# A nanobody at the surface of zebrafish NUDT18

Target, the 8-oxo-dGDP phosphatase NUDT18 from Danio rerio: MDSQSSILEENLEKILRGEGLEFDSVAEQVDPVTLRKNVCYIVGAVIFNSKEEVLMVQEAKRECYGRWYLPAGRMEECESILEALQREVREEAGIDCQPITLLLVQEQGPRWVRFIFLAEETGGSLKTTAEADDESLQAHWWDRKSPLPLRAHDILSLIDAGLKYRRNPWFPVTQPVDFPCHVVCQRLFLTFISSRADADDRLWLLMSNNNTSHHPRLPIVVSFRTYISKAVSKLIEDCMPSSYISVHIRGILGVQHNGRIPGKTDGICFNTLVLLENTEEGAEIGSPPSLETDCYRWQEVTNQGLKAKIIERIKDGSVLPFQSL

Starting nanobody: QVQLQESGGGLVQAGGSLRLSCTTSGFTFSYYAFSWFRQAPGEEREFVGAISGSGGYTDYADSVKGRFTISRDNAKNTFYLQMNSLKTEDTAVYYCAKDIFGYLYGDTESYFDYWGQGTQVTVSS

Folding the sequences together gives this model.
């Protein structure tokens, strides 16, 4: 048997575990993104103490002065996502933290992405009003019940996501991994499942035919001007223009970012799980949709262990929510 | 065409039991998690419970834990809410919803792409 099938299967396992892969090249005509010029990345933390009170910071900015929010802020040059999180929590709240998992990724196109983490306190001490500065006035543990003037109420669902995770931790955890990327993009773990009443499910993955490579790779879609999630729909429309195809972005398996070289590695690659459904009545048996291009092909997953892991992830697994605002 | 339809609502006395059904069509039922929500008059919609695609994982709001049970029948494309020891506080319109991401995030309305029409449950004292 061909060793390239074994390499593909190993790479798929890495993505499922939330590890990472070297970023595949995209066409050289796609310019790198640059932090603070054409992309803005925000990190935010949900941190609970032993009483299940949540860490809050009092805003110092004129527009929301004296209002309360989660520890959150913009990533800076030459930082990883995790470094930015730890820096922001320390600057705003005086607390050292250890990230546990991403809870949610939110986006308003490639110019604005927010990463919300569950994290735990590992040291430091709450910032007091005597330590007030431009970052924050003070920090406080909030019981989530007492009246508190919030900057915005969007954080209530984020706090609830953290509580849910604590009640039912899911594995594998989802953490950003240190791999360079020059654009904001998604690597698509794009699945089609053929189900029959009297047989095991068959699973297909969409693979890219890389003209400069002889081994299969997962497709990459680059995000330009609209919501990042829209790039998946555009690929589907370009490859499979059928009104009977339903596209379900299930969520994110992993996040790749490096940030070490400003203007060159400021991109982010999301490893995105996508499920296609054929909604045509009477088309219960599925071959995957026909492709109207030779840029892609369907690859059946014949390794039973790998197939079972992917199907389990779809049925019962945890995927990181990818929310377009 | 994706469709969810609740049934089984009605009037019941406190301490009684009721079973709701949510029948689905237009998608591969076994690959999706589902949730029950409820909304009392003048209140926000509230999470009740969730069930994973295989049925192996369930989660419940604290207010119903131990009294309500979610189950699914993949052969009938239907999932259920068994409500026991009903209280007047359980009076609400009950909705079923198809989860995009899985049961772990089942209380955020934006995580559901399709909803049923709702069924009224009224618990009298």
């Amino acid at each position: 048997m061909d060793s390239q099938s074994s390499i593909l299967e190993e790479n798929l396992e890495k993505i499922l575990r939330g590890e990472g892969l070297e970023f595949d090249s995209v066409a050289e005509q796609v310019d790198p993104v640059t932090l603070r010029k054409n992309v803005c990345y925000i990190v935010g933390a949900v941190i609970f103490n032993s009483k299940e009170e949540v860490l809050m910071v009092q805003e110092a900015k004129r527009e929301c002065y004296g209002r309360w929010y989660l520890p959150a802020g913009r990533m800076e040059e030459c930082e990883s996502i995790l470094e930015a999180l730890q820096r922001e929590v320390r600057e705003e709240a005086g607390i050292d933290c250890q990230p546990i998992t991403l809870l949610l990724v939110q986006e308003q196109g490639p110019r604005w992405v927010r990463f919300i983490f569950l994290a735990e306190e590992t040291g430091g001490s709450l910032k007091t009003t005597a330590e007030a500065d431009d970052e924050s006035l003070q920090a406080h543990w909030w019981d989530r019940k007492s009246p508190l003037p919030l900057r915005a109420h969007d954080i209530l669902s984020l706090i609830d996501a953290g509580l849910k995770y604590r009640r039912n931790p899911w594995f594998p955890v989802t953490q950003p991994v240190d791999f360079p990327c020059h654009v904001v993009c998604q690597r698509l773990f794009l699945t089609f499942i053929s189900s029959r009443a009297d047989a095991d499910d068959r699973l297909w993955l969409l693979m890219s035919n890389n003209n400069t490579s002889h081994h299969p790779r997962l497709p990459i879609v680059v995000s330009f001007r609209t919501y990042i999630s829209k790039a998946v729909s555009k690929l589907i429309e370009d490859c499979m223009p059928s009104s009977y195809i339903s596209v379900h972005i299930r969520g994110i398996l992993g996040v790749q970012h490096n940030g070490r070289i400003p203007g060159k590695t400021d991109g982010i690659c999301f490893n995105t799980l996508v499920l296609l459904e054929n909604t045509e009545e009477g088309a219960e048996i599925g071959s995957p949709p026909s492709l109207e291009t030779d840029c892609y092909r369907w690859q059946e997953v014949t390794n039973q262990g790998l197939k079972a892991k992917i199907i389990e992830r779809i049925k019962d697994g945890s995927v990181l929510p990818f929310q377009s605002l | 065409q994706v469709q969810l339809q609740e049934s089984g609502g009605g009037l019941v006395q406190a301490g009684g039991s009721l079973r709701l059904s949510c029948t689905t069509s237009g998608f591969t039922f076994s690959y999706y998690a589902f949730s029950w929500f409820r909304q009392a008059p003048g209140e926000e919609r509230e999470f009740v419970g969730a069930i994973s695609g295989s049925g192996g994982y369930t989660d419940y709001a604290d207010s119903v834990k131990g009294r309500f049970t979610i189950s699914r029948d993949n052969a009938k494309n239907t999932f259920y809410l068994q409500m026991n020891s009903l209280k007047t506080e359980d009076t609400a319109v009950y909705y079923c919803a198809k989860d995009i991401f899985g049961y772990l995030y089942g209380d955020t309305e934006s995580y559901f792409d399709y909803w049923g029409q709702g069924t009224q449950v009224t618990v009298s004292s």

Numbering runs sequentially along each chain, not by an antibody scheme. At the outset, the binder's CDR1 loop meets target I193, R250 and E277, and CDR2 gathers around target D316. CDR3 spans target P321, W170 and the helix bearing D160 and K164.

All structures and binding effects described here are computed, not measured. Each candidate makes one or more swaps in the template, the best design so far.

## The K164 helix and its surroundings

Candidate 1, L104→S/D107→Y/E109→D, is predicted to boost binding. Binder D107 forms a salt bridge with target K164 but lies near the like charge of target D160. Tyrosine instead rests against the lysine, plausibly relieving repulsion. Binder L104 only grazes the target, and neither S104 nor either acid at 109 makes steady contact. No swap can take sole credit, and all three enter the template.

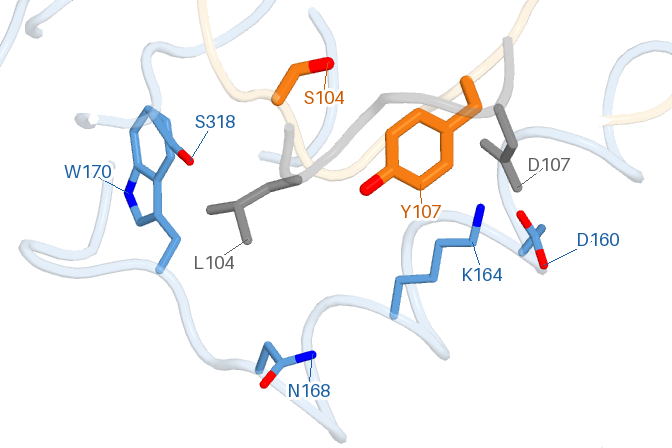
D107→Y and L104→S, with old side chains gray, new ones orange, and target D160, K164, N168, W170 and S318 blue. Only one of the repeated predictions is pictured each time, with dashes for its possible hydrogen bonds; some don't hold up in repeat predictions, and the text doesn't count them.

Candidate 2, F34→M/Y107→L, is computed to be probably unfavorable. Residue 34 in CDR1 has no steady target contact in either form. Leucine at 107 trades target K164 for A161, and binder Y105 loses target Y165. The template stands.

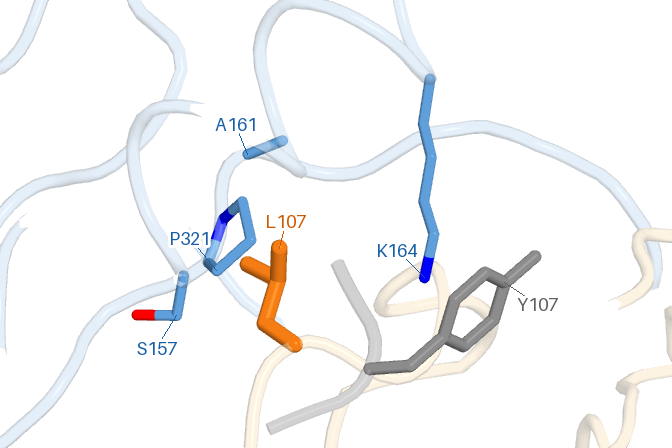
Y107→L with target S157, A161, K164 and P321.

Candidate 3, Y107→L alone, is predicted to diminish binding and is set aside. Leucine touches target D160, A161 and K164, but binder Y31 and G53 lose hydrogen bonds to target S195 and D316, respectively. Broader contact with the helix may come at the expense of the other loops.

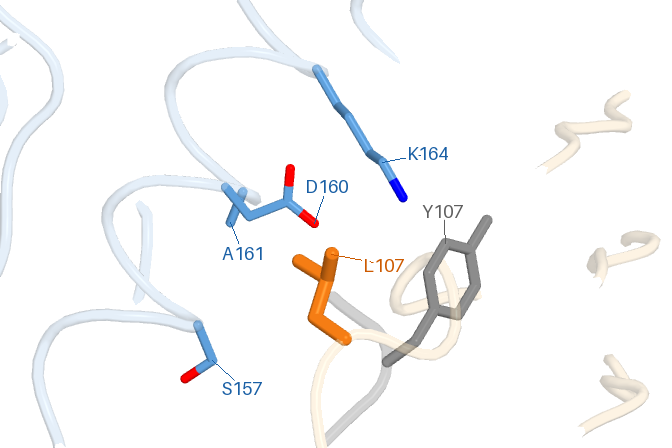
Y107→L beside target S157, D160, A161 and K164.

Candidate 4, Y107→L/Y111→W, probably diminishes predicted binding. Leucine again lies along the helix. In CDR3, the larger ring at 111 keeps target L104 and P321 and adds Q323, while binder F101 loses target P321. The extra bulk brings no evident net benefit, and neither swap is kept.

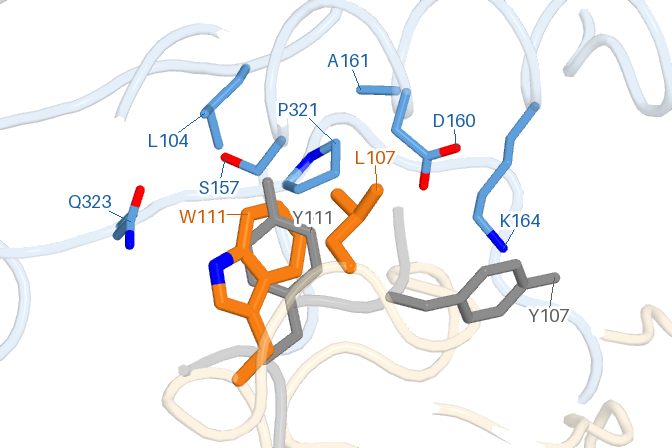
Y107→L/Y111→W with target L104, D160, K164, P321 and Q323.

Candidate 5, S104→L/Y107→L, is computed to be strongly unfavorable and is dropped. The nanobody cannot be placed reliably, so contacts offer no explanation. Comparison with candidate 3 suggests that leucine at binder position 104 adds to the penalty.

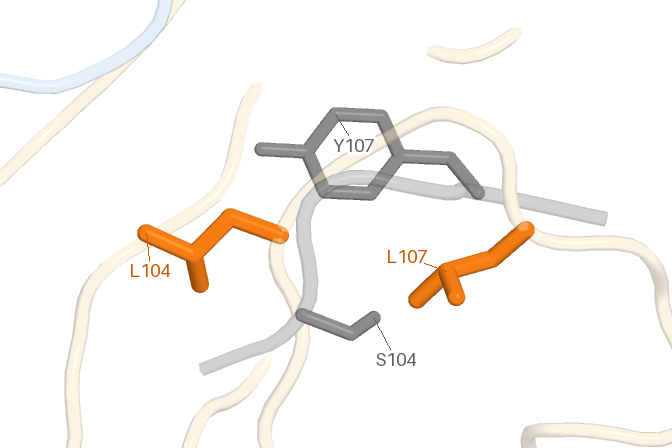
S104→L/Y107→L, with the old binder laid onto the new pose.

Candidate 6, D99→E/Y107→L, leaves predicted binding about the same, and the template stays. Neither acid at CDR3 position 99 steadily touches the target, while L107 meets target D160 and K164. Binder G102 gains a backbone hydrogen bond with target R250, so glutamate may offset the leucine's cost indirectly, by adjusting the loop.

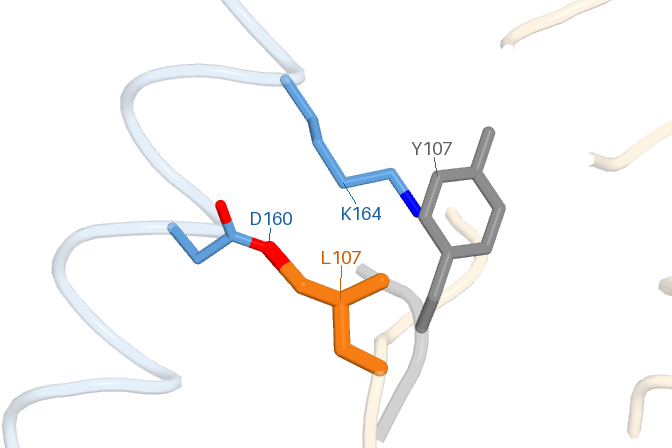
Y107→L beside target D160 and K164.

## CDR3 between P321 and W170

Candidate 7, F101→Y, is computed to be favorable and becomes the template. Phenylalanine lies against target P321 and F322. Tyrosine keeps the proline, adds target R250 and V319, and forms a backbone-to-backbone hydrogen bond with that valine. Its more polar ring may seat the loop better on this mixed polar and nonpolar patch, though the hydroxyl has no evident partner.

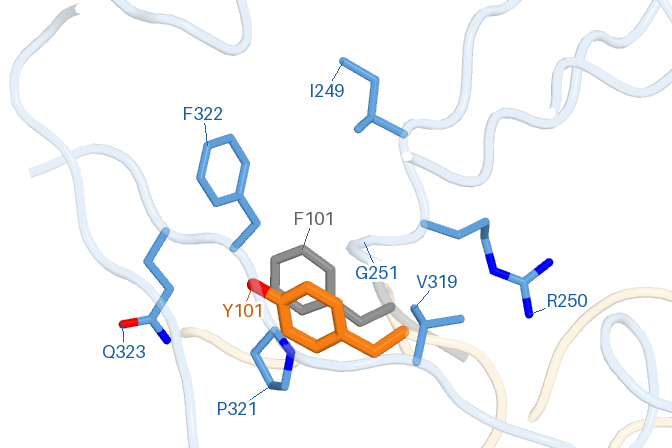
F101→Y among target R250, V319, P321 and F322.

Candidate 8, Y101→F/G106→P/Y107→L, is predicted to diminish binding. Residue 101 loses its bond to target V319, and residue 107 leaves target K164 to just brush A161. Proline restricts the backbone without adding steady contact. The causes cannot be separated, and the template is unchanged.

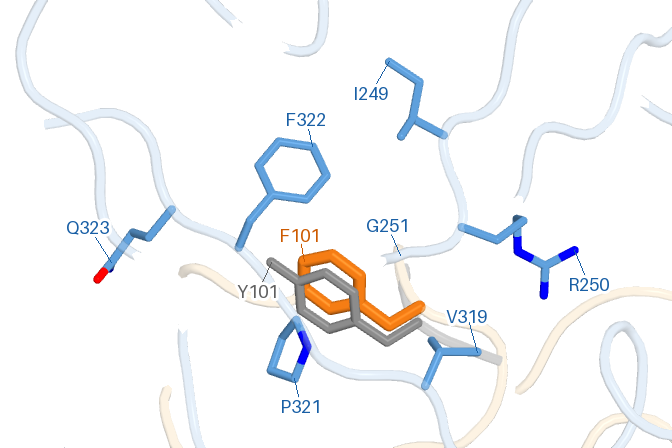
Y101→F with target R250, V319, P321 and F322.

Candidate 9, Y101→F/S104→T/Y107→L, is computed as likely unfavorable and is not kept. Threonine touches target W170 just as serine does, and leucine reaches target A161, K164 and W170. Phenylalanine again gives up target V319, which may outweigh the added packing.

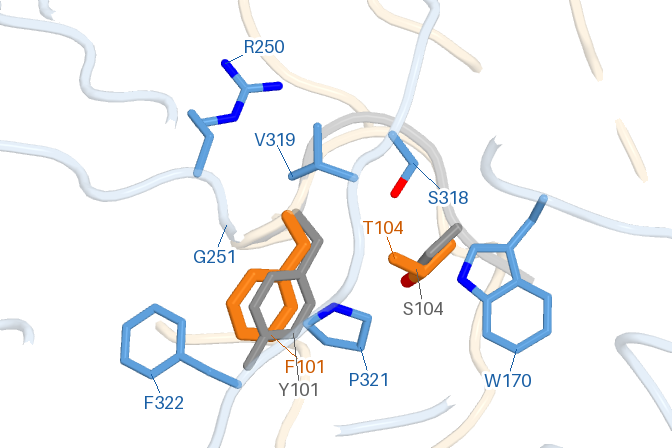
Y101→F and S104→T with target W170, R250, V319 and P321.

Candidate 10, D59→E/Y101→F/Y107→L, probably diminishes predicted binding, so the template holds. The longer acid in CDR2 only skims target N168, and leucine meets target K164 and W170. Here F101 retains the backbone bond to target V319, so that bond alone is unlikely to explain the preference for tyrosine.

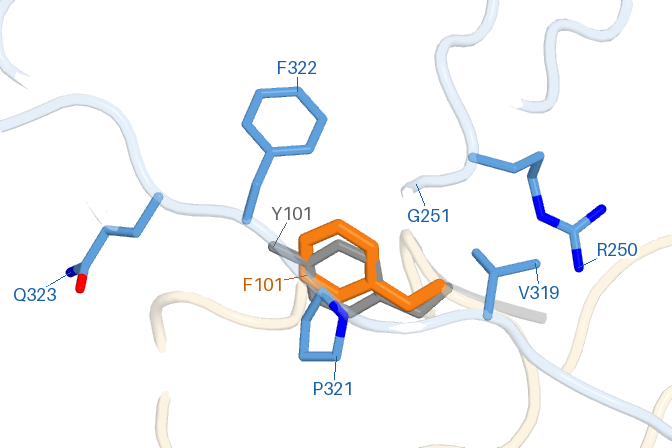
Y101→F near target R250, G251, V319, P321 and F322.

Candidate 11, Y107→L alone, is predicted to boost binding and joins the template. Leucine keeps target K164 and adds W170, while the backbone of binder G106 gains a hydrogen bond to the lysine. An aliphatic side chain suits both the lysine's hydrocarbon stem and the indole ring. The same swap is unfavorable in candidate 3, whose template differs only at 101, so Y101 appears to position the loop to benefit from leucine.

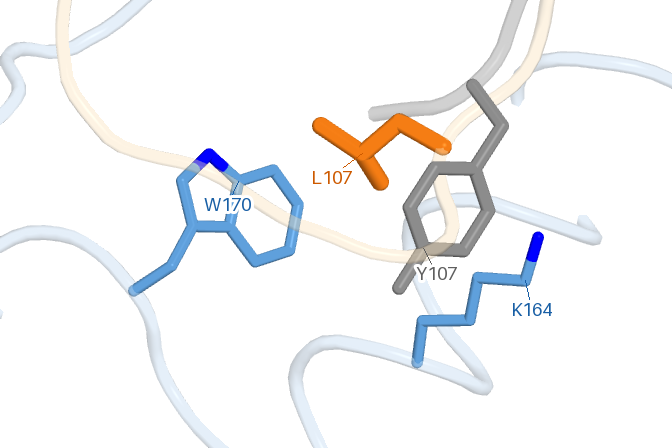
Y107→L beside target K164 and W170.

Candidate 12, Y101→F/D109→P, is computed to be strongly unfavorable and is discarded. Residue 101 loses its backbone bonds to target S318 and V319. Further along, binder Y105, G106 and L107 lose contacts with target N168, K164 and W170, respectively. Position 109 makes no steady contact either way, so any effect of proline presumably runs through loop shape.

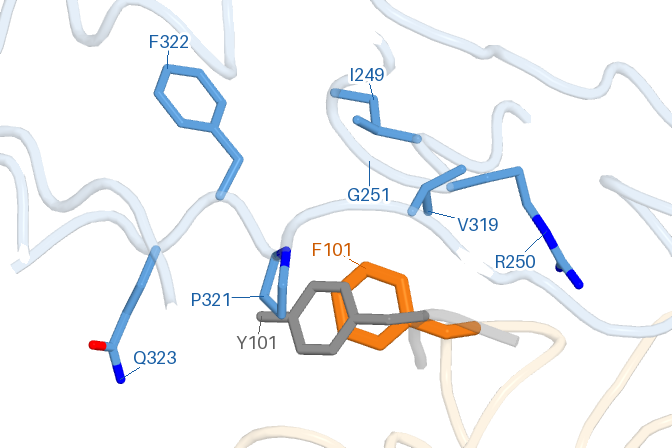
Y101→F amid target R250, V319, P321 and F322.

Candidate 13, Y101→F/Y103→F, is predicted to diminish binding sharply. Backbone bonding shifts from target S318 and V319 to R250 for residue 101, and from target G317 to S318 for residue 103. Binder G106 and L107 again lose target K164 and W170, respectively. Removing both hydroxyls seems to rearrange CDR3, and neither swap is kept.

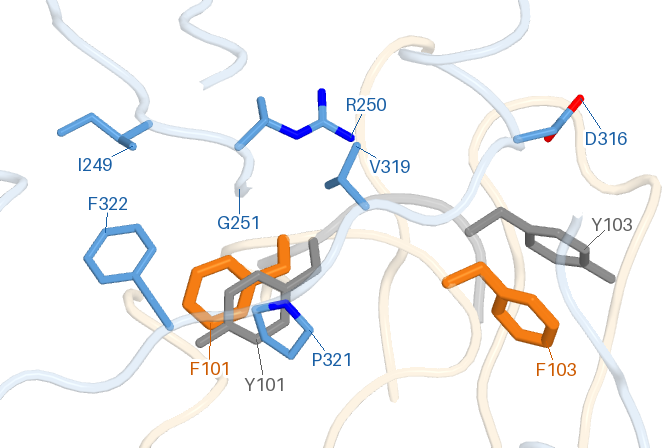
Y101→F/Y103→F with target R250, D316, V319 and P321.

## CDR1, CDR2 and their acidic neighbors

Candidate 14, T28→K, is computed to be roughly neutral and is not adopted. This CDR1 position keeps its backbone bond to target E277. Lysine gives up threonine's side-chain bond to that glutamate, lies alongside it without a salt bridge, and bonds to target S195. Binder G106 loses its bond to target K164, and the gains and losses apparently cancel.

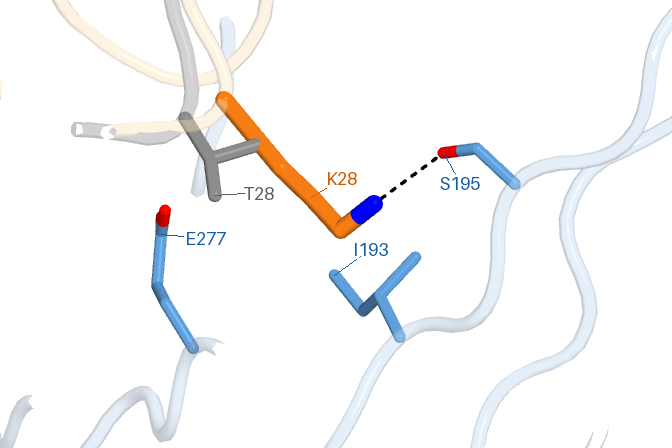
T28→K with target I193, S195 and E277.

Candidate 15, G56→R/Y101→F, is predicted to diminish binding, leaving the template as it is. Where glycine in CDR2 hardly reaches target D316, arginine forms a salt bridge with target E312. However, binder residues 101 and 106 lose their bonds to target V319 and K164, respectively. The new charge pair does not appear to compensate, although arginine is not tested alone.

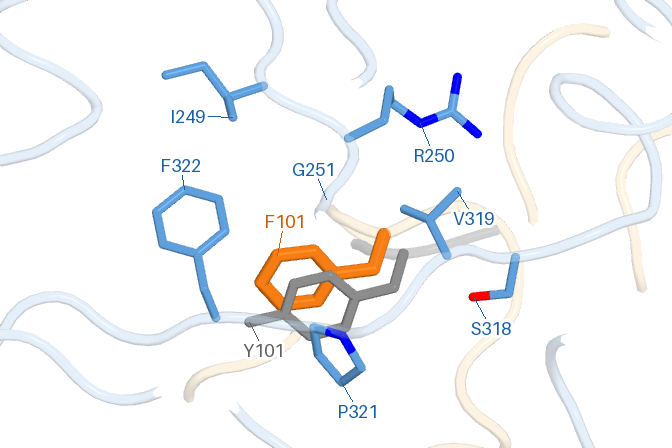
Y101→F beside target R250, S318, V319 and P321.

## The whole interface

The best design overall is candidate 11: QVQLQESGGGLVQAGGSLRLSCTTSGFTFSYYAFSWFRQAPGEEREFVGAISGSGGYTDYADSVKGRFTISRDNAKNTFYLQMNSLKTEDTAVYYCAKDIYGYSYGLTDSYFDYWGQGTQVTVSS

It carries F101→Y/L104→S/D107→L/E109→D, all in CDR3. Together these swaps are predicted to boost binding greatly over the starting nanobody, and the interface is modeled with confidence.

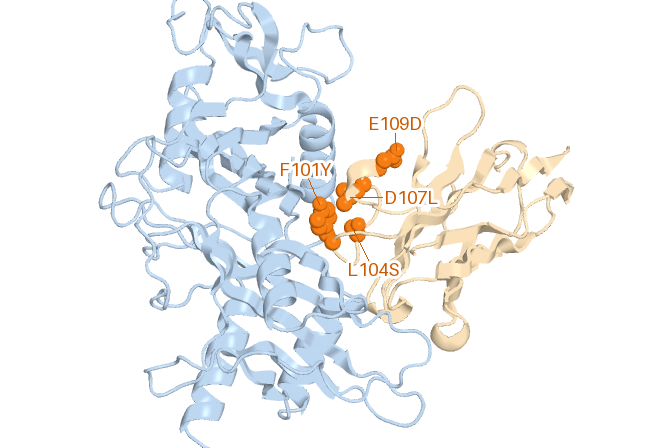
The final complex, with the target pale blue, the binder pale orange, and side chains that differ from the start as orange spheres.

The predictions favor a binder that engages all three loops. In CDR1, T28 and Y32 offer hydrogen bonds to target E277, and aromatic Y31 lies against target I193 and L275. In CDR2, small S52, G53 and S54 bond to target D316, with Y57 alongside. Of these positions only 28 is varied, and lysine brings no gain there.

In CDR3, the predictions favor tyrosine at 101 against target P321, with the backbones of Y101 and Y103 bonded along target G317 to V319. Given Y101, they favor leucine at 107 against target K164 and W170. These sit alongside a small polar residue at 104, Y105 on target N168, G106 bonded to target K164, and Y111 on target P321.

They argue against leucine at binder position 104 and against returning 101 to phenylalanine. Prolines at 106 or 109, phenylalanine at 103 and an acid at 107 near target D160 are also suspect, though each is assessed only together with other swaps.